Designing a nanobody against a Roseateles DUF2218 protein

The target is a DUF2218 domain-containing protein from Roseateles, possibly just one domain of it.

Target sequence: MFTAQSHISTERADAFLFKLCKHFGRKVPVQFDASQGEVQFDAGLCRMQSQDGRLLFTCSATDRDSALMLTRIIDGHMAMLMKQPDLSLDWQWGSTDSPAAAGAFVPR

Starting nanobody: EVQLVESGGGLVQAGGSLRLFCAASGFTSSNGISAWLRQAPGKRREWVALIPNKSDIYYADSVKDRFTISRDNAKNTVSLQMNSLKPEDTAIYFCARVDLYGRILWGQGTQVTVSS

Co-folded model of the target and the binder:
């Protein structure tokens, strides 16, 4: 399992979470609430969390190149939402040996 | 509706070159991510090269400096130039495009066989 994490600082974090999840949910499986979201892309999973003026992203996939694809999908959409075509998030790659908890997301 | 068709595969001797082409039809806007992947016998499909709408092109380490992905927006095509081919490059090569919702559209694949 390959994992990449990033975040963006914005006071519109909650609104961006909603816009991203509603947008993707038109065509791919998404579950979300006011502060968390989970998007099931063909290439893998992207989790989103809004907290304290930050929108956090965690992309995970079974191979590194699929996880890279996920990061590029997020980069492109954030560039559009922020109206900053040069925007590219700083992604940190996790340890590939770390077990990831696969807990079910249950929105309330 | 987008349709992807690969071409340019074939049999080539080790050390040789091939150029693969991927034509997209059904719409002219190509603002998404395009990629080449491959699947060797008995292995899972792997990403080979990825060209986003903006700047940074990414290659698998095994093909870096030997393969070049490029895009021709006027022809709505993506190509893969493969130089210094090795027998381990033998695979079915797939063109892929990521739509605005993160879904992957696949071509049918084209066989590349590299003999030693």
């Amino acid at each position: 399992m390959f994992t990449a994490q990033s975040h963006i600082s914005t006071e519109r974090a909650d609104a961006f979470l909603f816009k991203l999840c509603k947008h993707f949910g038109r065509k791919v499986p998404v579950q979300f609430d006011a502060s968390q979201g989970e998007v099931q892309f063909d290439a893998g999973l992207c989790r989103m969390q809004s907290q304290d003026g930050r929108l956090l992203f965690t992309c995970s996939a079974t191979d590194r190149d699929s996880a890279l694809m996920l990061t590029r999908i997020i980069d492109g959409h954030m560039a559009m939402l922020m109206k900053q075509p040069d925007l590219s998030l700083d992604w940190q790659w996790g340890s590939t040996d770390s077990p990831a908890a696969a807990g079910a997301f249950v929105p309330r | 509706e987008v349709q992807l068709v690969e071409s340019g595969g074939g049999l080539v001797q080790a050390g040789g070159s091939l150029r693969l082409f991927c034509a997209a039809s059904g719409f002219t806007s190509s603002n998404g991510i395009s990629a080449w992947l491959r699947q060797a016998p008995g292995k899972r499909r792997e990403w080979v090269a990825l060209i986003p709408n903006k700047s940074d092109i990414y290659y698998a380490d095994s093909v870096k400096d030997r393969f070049t992905i490029s895009r021709d927006n006027a022809k709505n095509t993506v190509s893969l130039q493969m130089n210094s081919l090795k027998p381990e490059d033998t695979a079915i090569y797939f063109c892929a495009r990521v739509d605005l919702y993160g879904r992957i559209l696949w071509g049918q694949g084209t066989q590349v066989t590299v003999s030693s």

The site comprises helical stretches around target His23 and Met69, plus nearby strand and loop residues, including Asp42. Numbering is sequential along each chain, rather than by an antibody scheme. All structures and binding effects here are computed predictions, with no experimental measurements behind them.

Each candidate is compared with the baseline, the best design so far. Substitutions are always in the nanobody.

1. Q: What does K54P do in CDR2? A: Predicted affinity rises, and this becomes the baseline. Lys54 only grazes target Pro85 and Asp86, and proline makes no lasting contact. The pose shifts, however: binder Leu50 gains packing against target Leu68, and binder Asp56 forms a salt bridge with target Arg72. The benefit is probably indirect, perhaps from proline stiffening the loop.

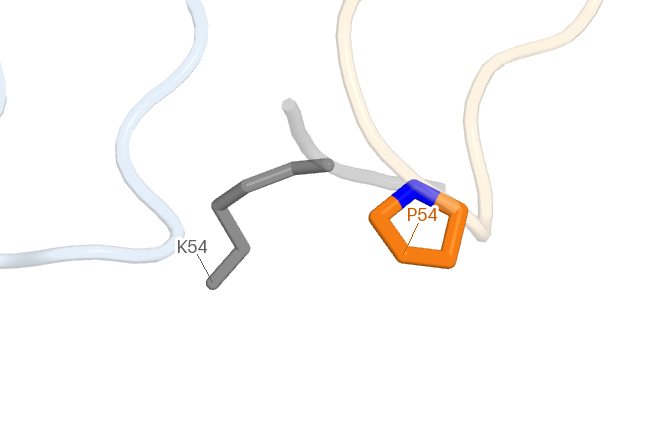
K54P, with the old binder overlaid on the new pose; close-ups show old side chains gray, new ones orange and any target residues blue. In every panel, a dashed line is a polar contact in that particular model; the text goes by what most predictions agree on, which may be fewer bonds.

2. Q: How does Y101D fare in CDR3? A: Predicted affinity falls sharply. Tyr101 lies against target His23, Arg26 and Lys27, whereas the aspartate candidate cannot be placed reliably. An opposite charge beside those basic residues apparently cannot replace a broad aromatic ring.

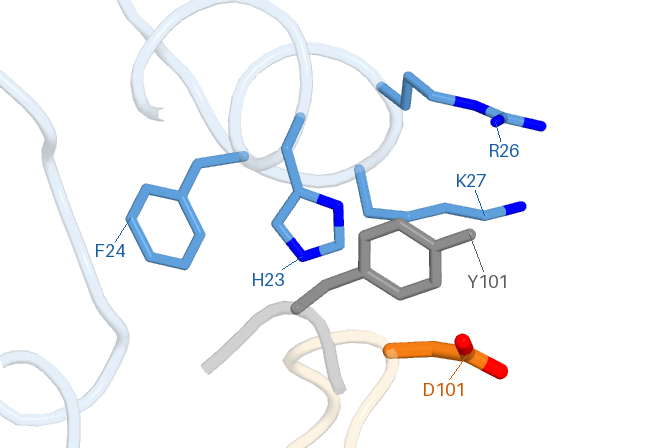
Y101D overlaid on the earlier pose, with target His23, Phe24, Arg26 and Lys27.

3. Q: What follows from Y58Q in CDR2? A: Predicted affinity decreases. Tyrosine and glutamine both hydrogen-bond to target Arg72 and pack against it, so the contacts leave the loss unexplained.

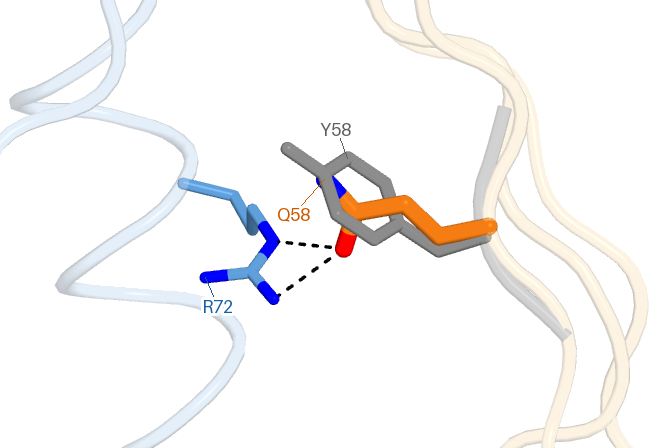
Y58Q beside target Arg72, with the old binder overlaid on the new pose.

4. Q: What about Y101N? A: Predicted affinity falls steeply. With asparagine replacing the ring on target His23, Arg26 and Lys27, no dependable pose emerges. Asparagine is neutral, which suggests that lost surface, more than charge, is also aspartate's problem.

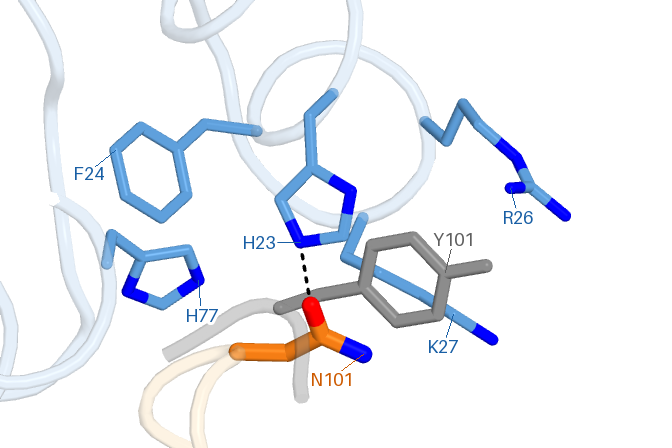
Y101N with target His23, Phe24, Arg26, Lys27 and His77.

5. Q: What is the effect of I33L in CDR1? A: Predicted affinity falls. Ile33 contacts target Arg72 and Ile73; leucine meets Met69 instead. The pose shifts, bringing binder Arg103 near the like-charged target Lys27. Both side chains are hydrophobic and equal in size, so isoleucine's branching probably fits better.

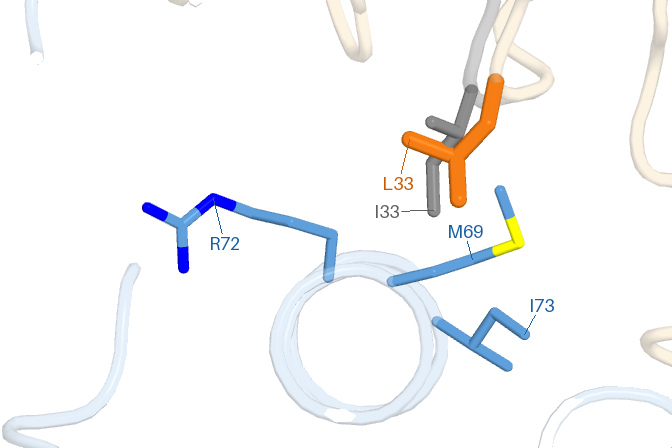
I33L with target Met69, Arg72 and Ile73.

6. Q: How do L50P in CDR2 and G102L in CDR3 fare together? A: Predicted affinity decreases greatly, and the binding pose is uncertain. In the baseline, Leu50 rests on target Leu68 and Met69, while Gly102 just brushes target Phe41, Asp42 and Ile73. Proline may distort the backbone, or leucine may crowd glycine's space; the pair cannot tell us which.

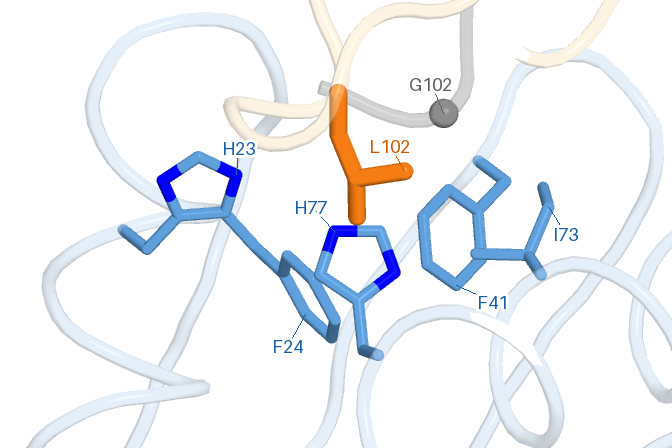
G102L with target His23, Phe24, Phe41, Ile73 and His77.

7. Q: What if I33L accompanies L100V in CDR3? A: Predicted affinity decreases. Leu33 touches target Met69 and Arg72 but loses Ile73. Val100 keeps Leu100's backbone hydrogen bonds to target His23 and His77. Since I33L alone is unfavorable, it may account for the loss.

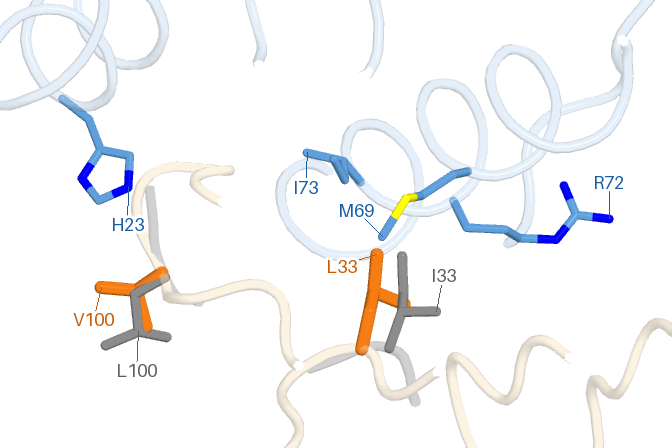
L100V and I33L with target His23, Met69, Arg72 and Ile73.

8. Q: What does L100E do? A: Predicted affinity increases, and the substitution joins K54P in the baseline. The pose shifts, but the backbone hydrogen bonds to target His23 and His77 persist. No new contact explains the gain; glutamate may simply suit an exposed position better than leucine or valine.

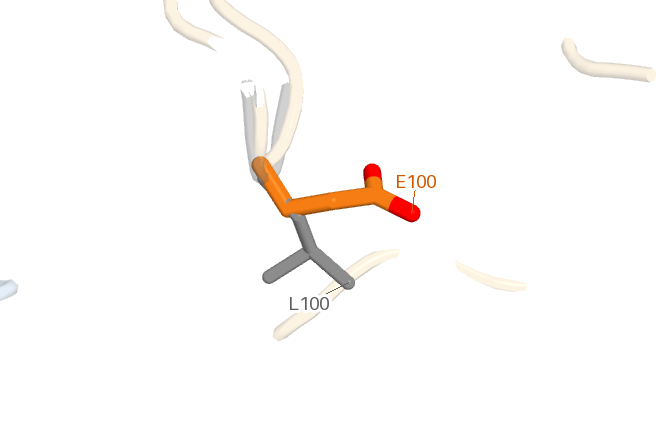
L100E, with no target residue close enough to draw.

9. Q: What happens with P52L in CDR2 plus Y101N? A: Predicted affinity falls a long way, and the nanobody docks differently. Position 52 moves from target Arg72 to Lys19 and His23, while position 101 leaves target His23, Arg26 and Lys27 for Met69. Y101N is very costly alone, so little can be concluded about leucine.

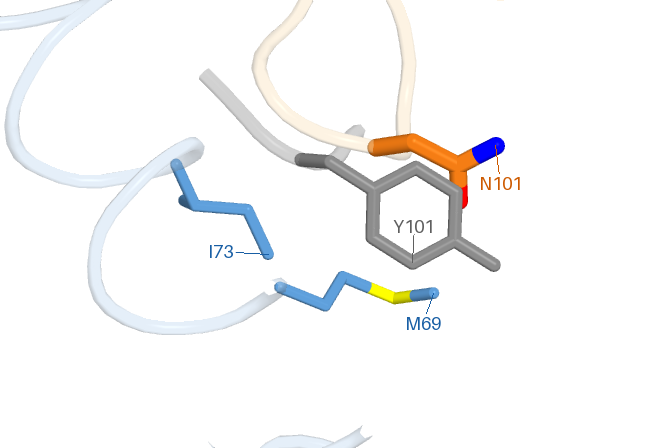
Y101N with target Met69 and Ile73, the old binder overlaid on the new pose.

10. Q: How does I33H combine with R103W in CDR3? A: Predicted affinity decreases sharply, with no trustworthy pose. The pair replaces Ile33, against target Arg72 and Ile73, and Arg103, against target Lys27 and Val28. Rigid rings may fit poorly where these aliphatic carbons lie, though neither substitution is isolated.

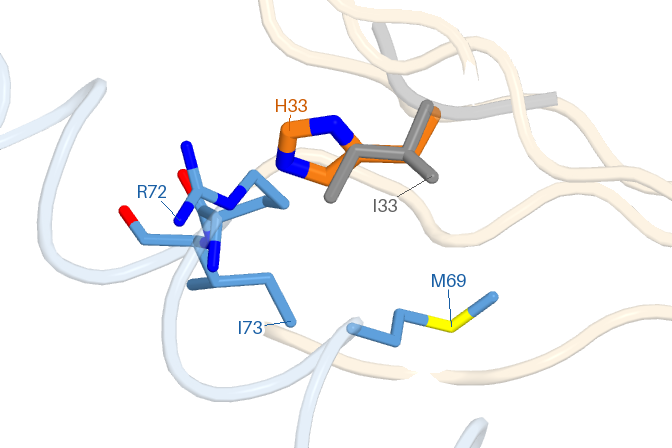
I33H with target Met69, Arg72 and Ile73.

11. Q: What comes of Y58H with V98T in CDR3? A: Predicted affinity rises, and both enter the baseline. Tyr58 by now rests on target Leu68, as does its histidine replacement. Thr98 retains valine's contact with target Met69 but not Ile73. Histidine preserves a ring, unlike glutamine, and threonine preserves valine's shape, yet the contacts neither explain the gain nor assign the credit.

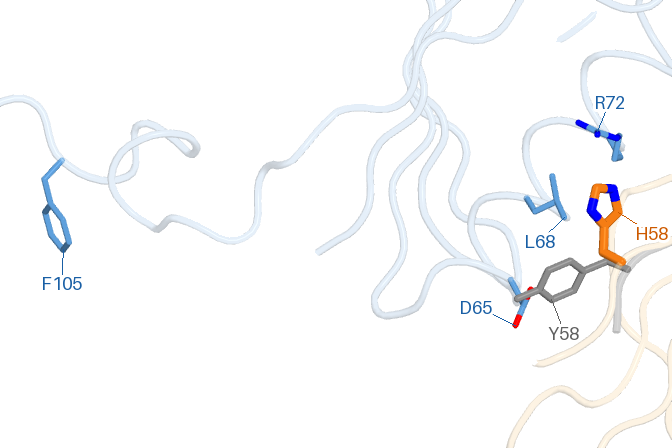
Y58H with target Asp65, Leu68, Arg72 and Phe105.

12. Q: What does P52V do? A: Predicted affinity holds about level, so Pro52 stays. Both residues pack against target Arg72, while binder Leu50 trades target Leu68 for Met69. Either compact nonpolar side chain seems adequate here.

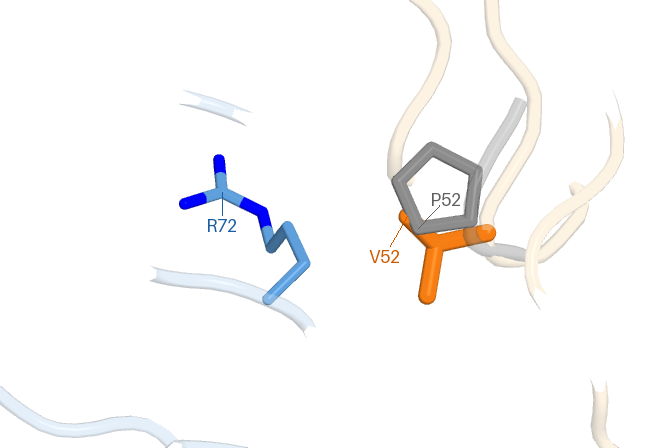
P52V beside target Arg72.

13. Q: How does I33W fare with I104R in CDR3? A: Predicted affinity falls heavily, and no pose is convincing. Ile33 normally nestles against target Met69, Arg72 and Ile73. Ile104 contacts target Met69 and Asp42, also hydrogen-bonding to the latter through its backbone. Either larger replacement could disrupt this packing, even though arginine complements aspartate's charge.

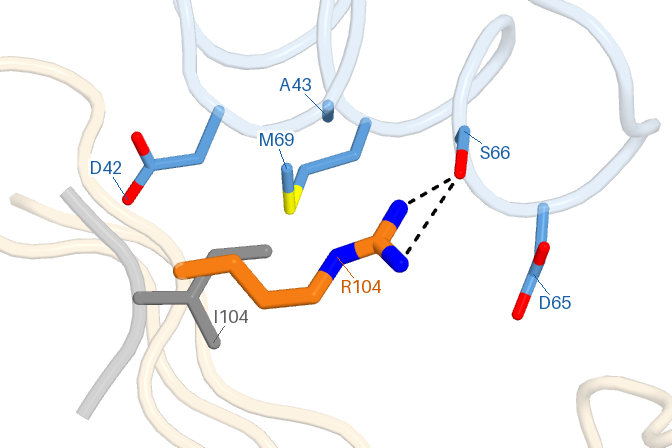
I104R with target Asp42, Ala43, Asp65, Ser66 and Met69.

14. Q: What about D56G in CDR2 with Y101H? A: Predicted affinity decreases greatly, leaving the pose unresolved. Glycine cannot form Asp56's salt bridge with target Arg72, and histidine offers less surface than tyrosine to target His23, Arg26 and Lys27. Either or both could be responsible.

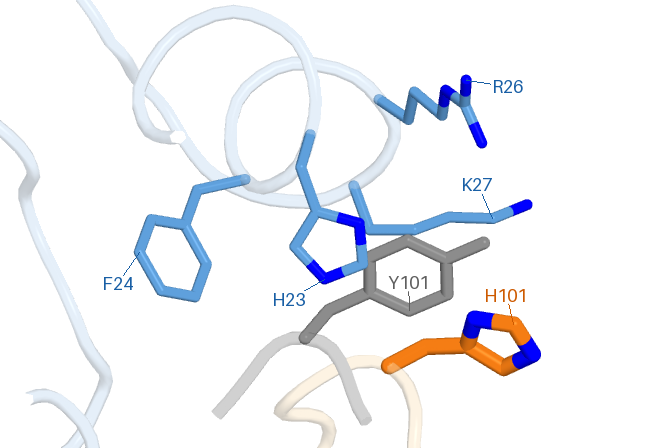
Y101H overlaid on the earlier pose, with target His23, Phe24, Arg26 and Lys27.

15. Q: What is the effect of L50K? A: Predicted affinity falls sharply. Lysine gives up leucine's contact with target Leu68 to pack and form a salt bridge with target Asp65. As the pose shifts, binder Ile33 loses target Ile73, and framework Trp47 loses its hydrogen bonds to target Asp63 and Ser66. The new ion pair apparently cannot repay those losses.

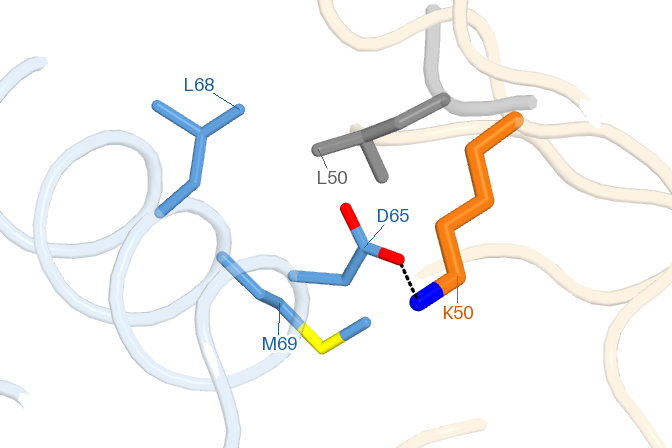
L50K with target Asp65, Leu68 and Met69.

16. Q: What follows from I33F with R103G? A: Predicted affinity decreases steeply, and the nanobody finds no reliable placement. Phenylalanine may crowd isoleucine's spot on target Met69, Arg72 and Ile73, while glycine removes the side chain lying along target Lys27 and Val28. Their effects cannot be separated.

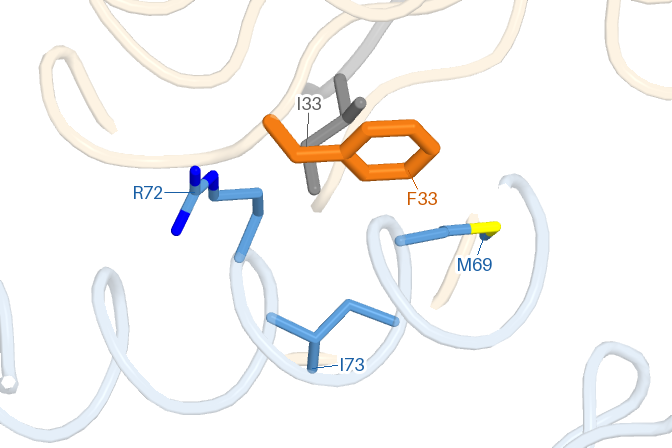
I33F with target Met69, Arg72 and Ile73.

The best design is candidate 11, carrying K54P, Y58H, V98T and L100E. Its predicted affinity is far above the starting nanobody's, and its interface is modelled with confidence.

Final sequence: EVQLVESGGGLVQAGGSLRLFCAASGFTSSNGISAWLRQAPGKRREWVALIPNPSDIHYADSVKDRFTISRDNAKNTVSLQMNSLKPEDTAIYFCARTDEYGRILWGQGTQVTVSS

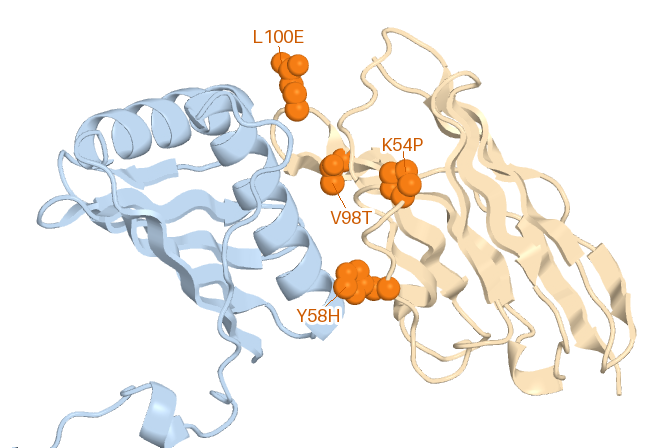
The final complex, target pale blue and nanobody pale orange, with substituted side chains as orange spheres.

The predictions favor a large aromatic at binder 101, against target His23, Arg26 and Lys27. Around target Leu68, Met69 and Ile73, they favor closely fitted aliphatic side chains: isoleucine at 33 and leucine at 50. Binder Trp47, Arg103 and Ile104 extend the interface, and Asp56 pairs with target Arg72, though none is varied alone.

Position 100 binds through its backbone and does best with glutamate. Proline at 54 appears to help indirectly, His58 and Thr98 are favored as a pair, and position 52 accepts proline or valine.

The models argue against small polar residues at 101, lysine at 50, glutamine at 58 and leucine at 33. Rings at 33 are also suspect, although they appear only alongside other substitutions.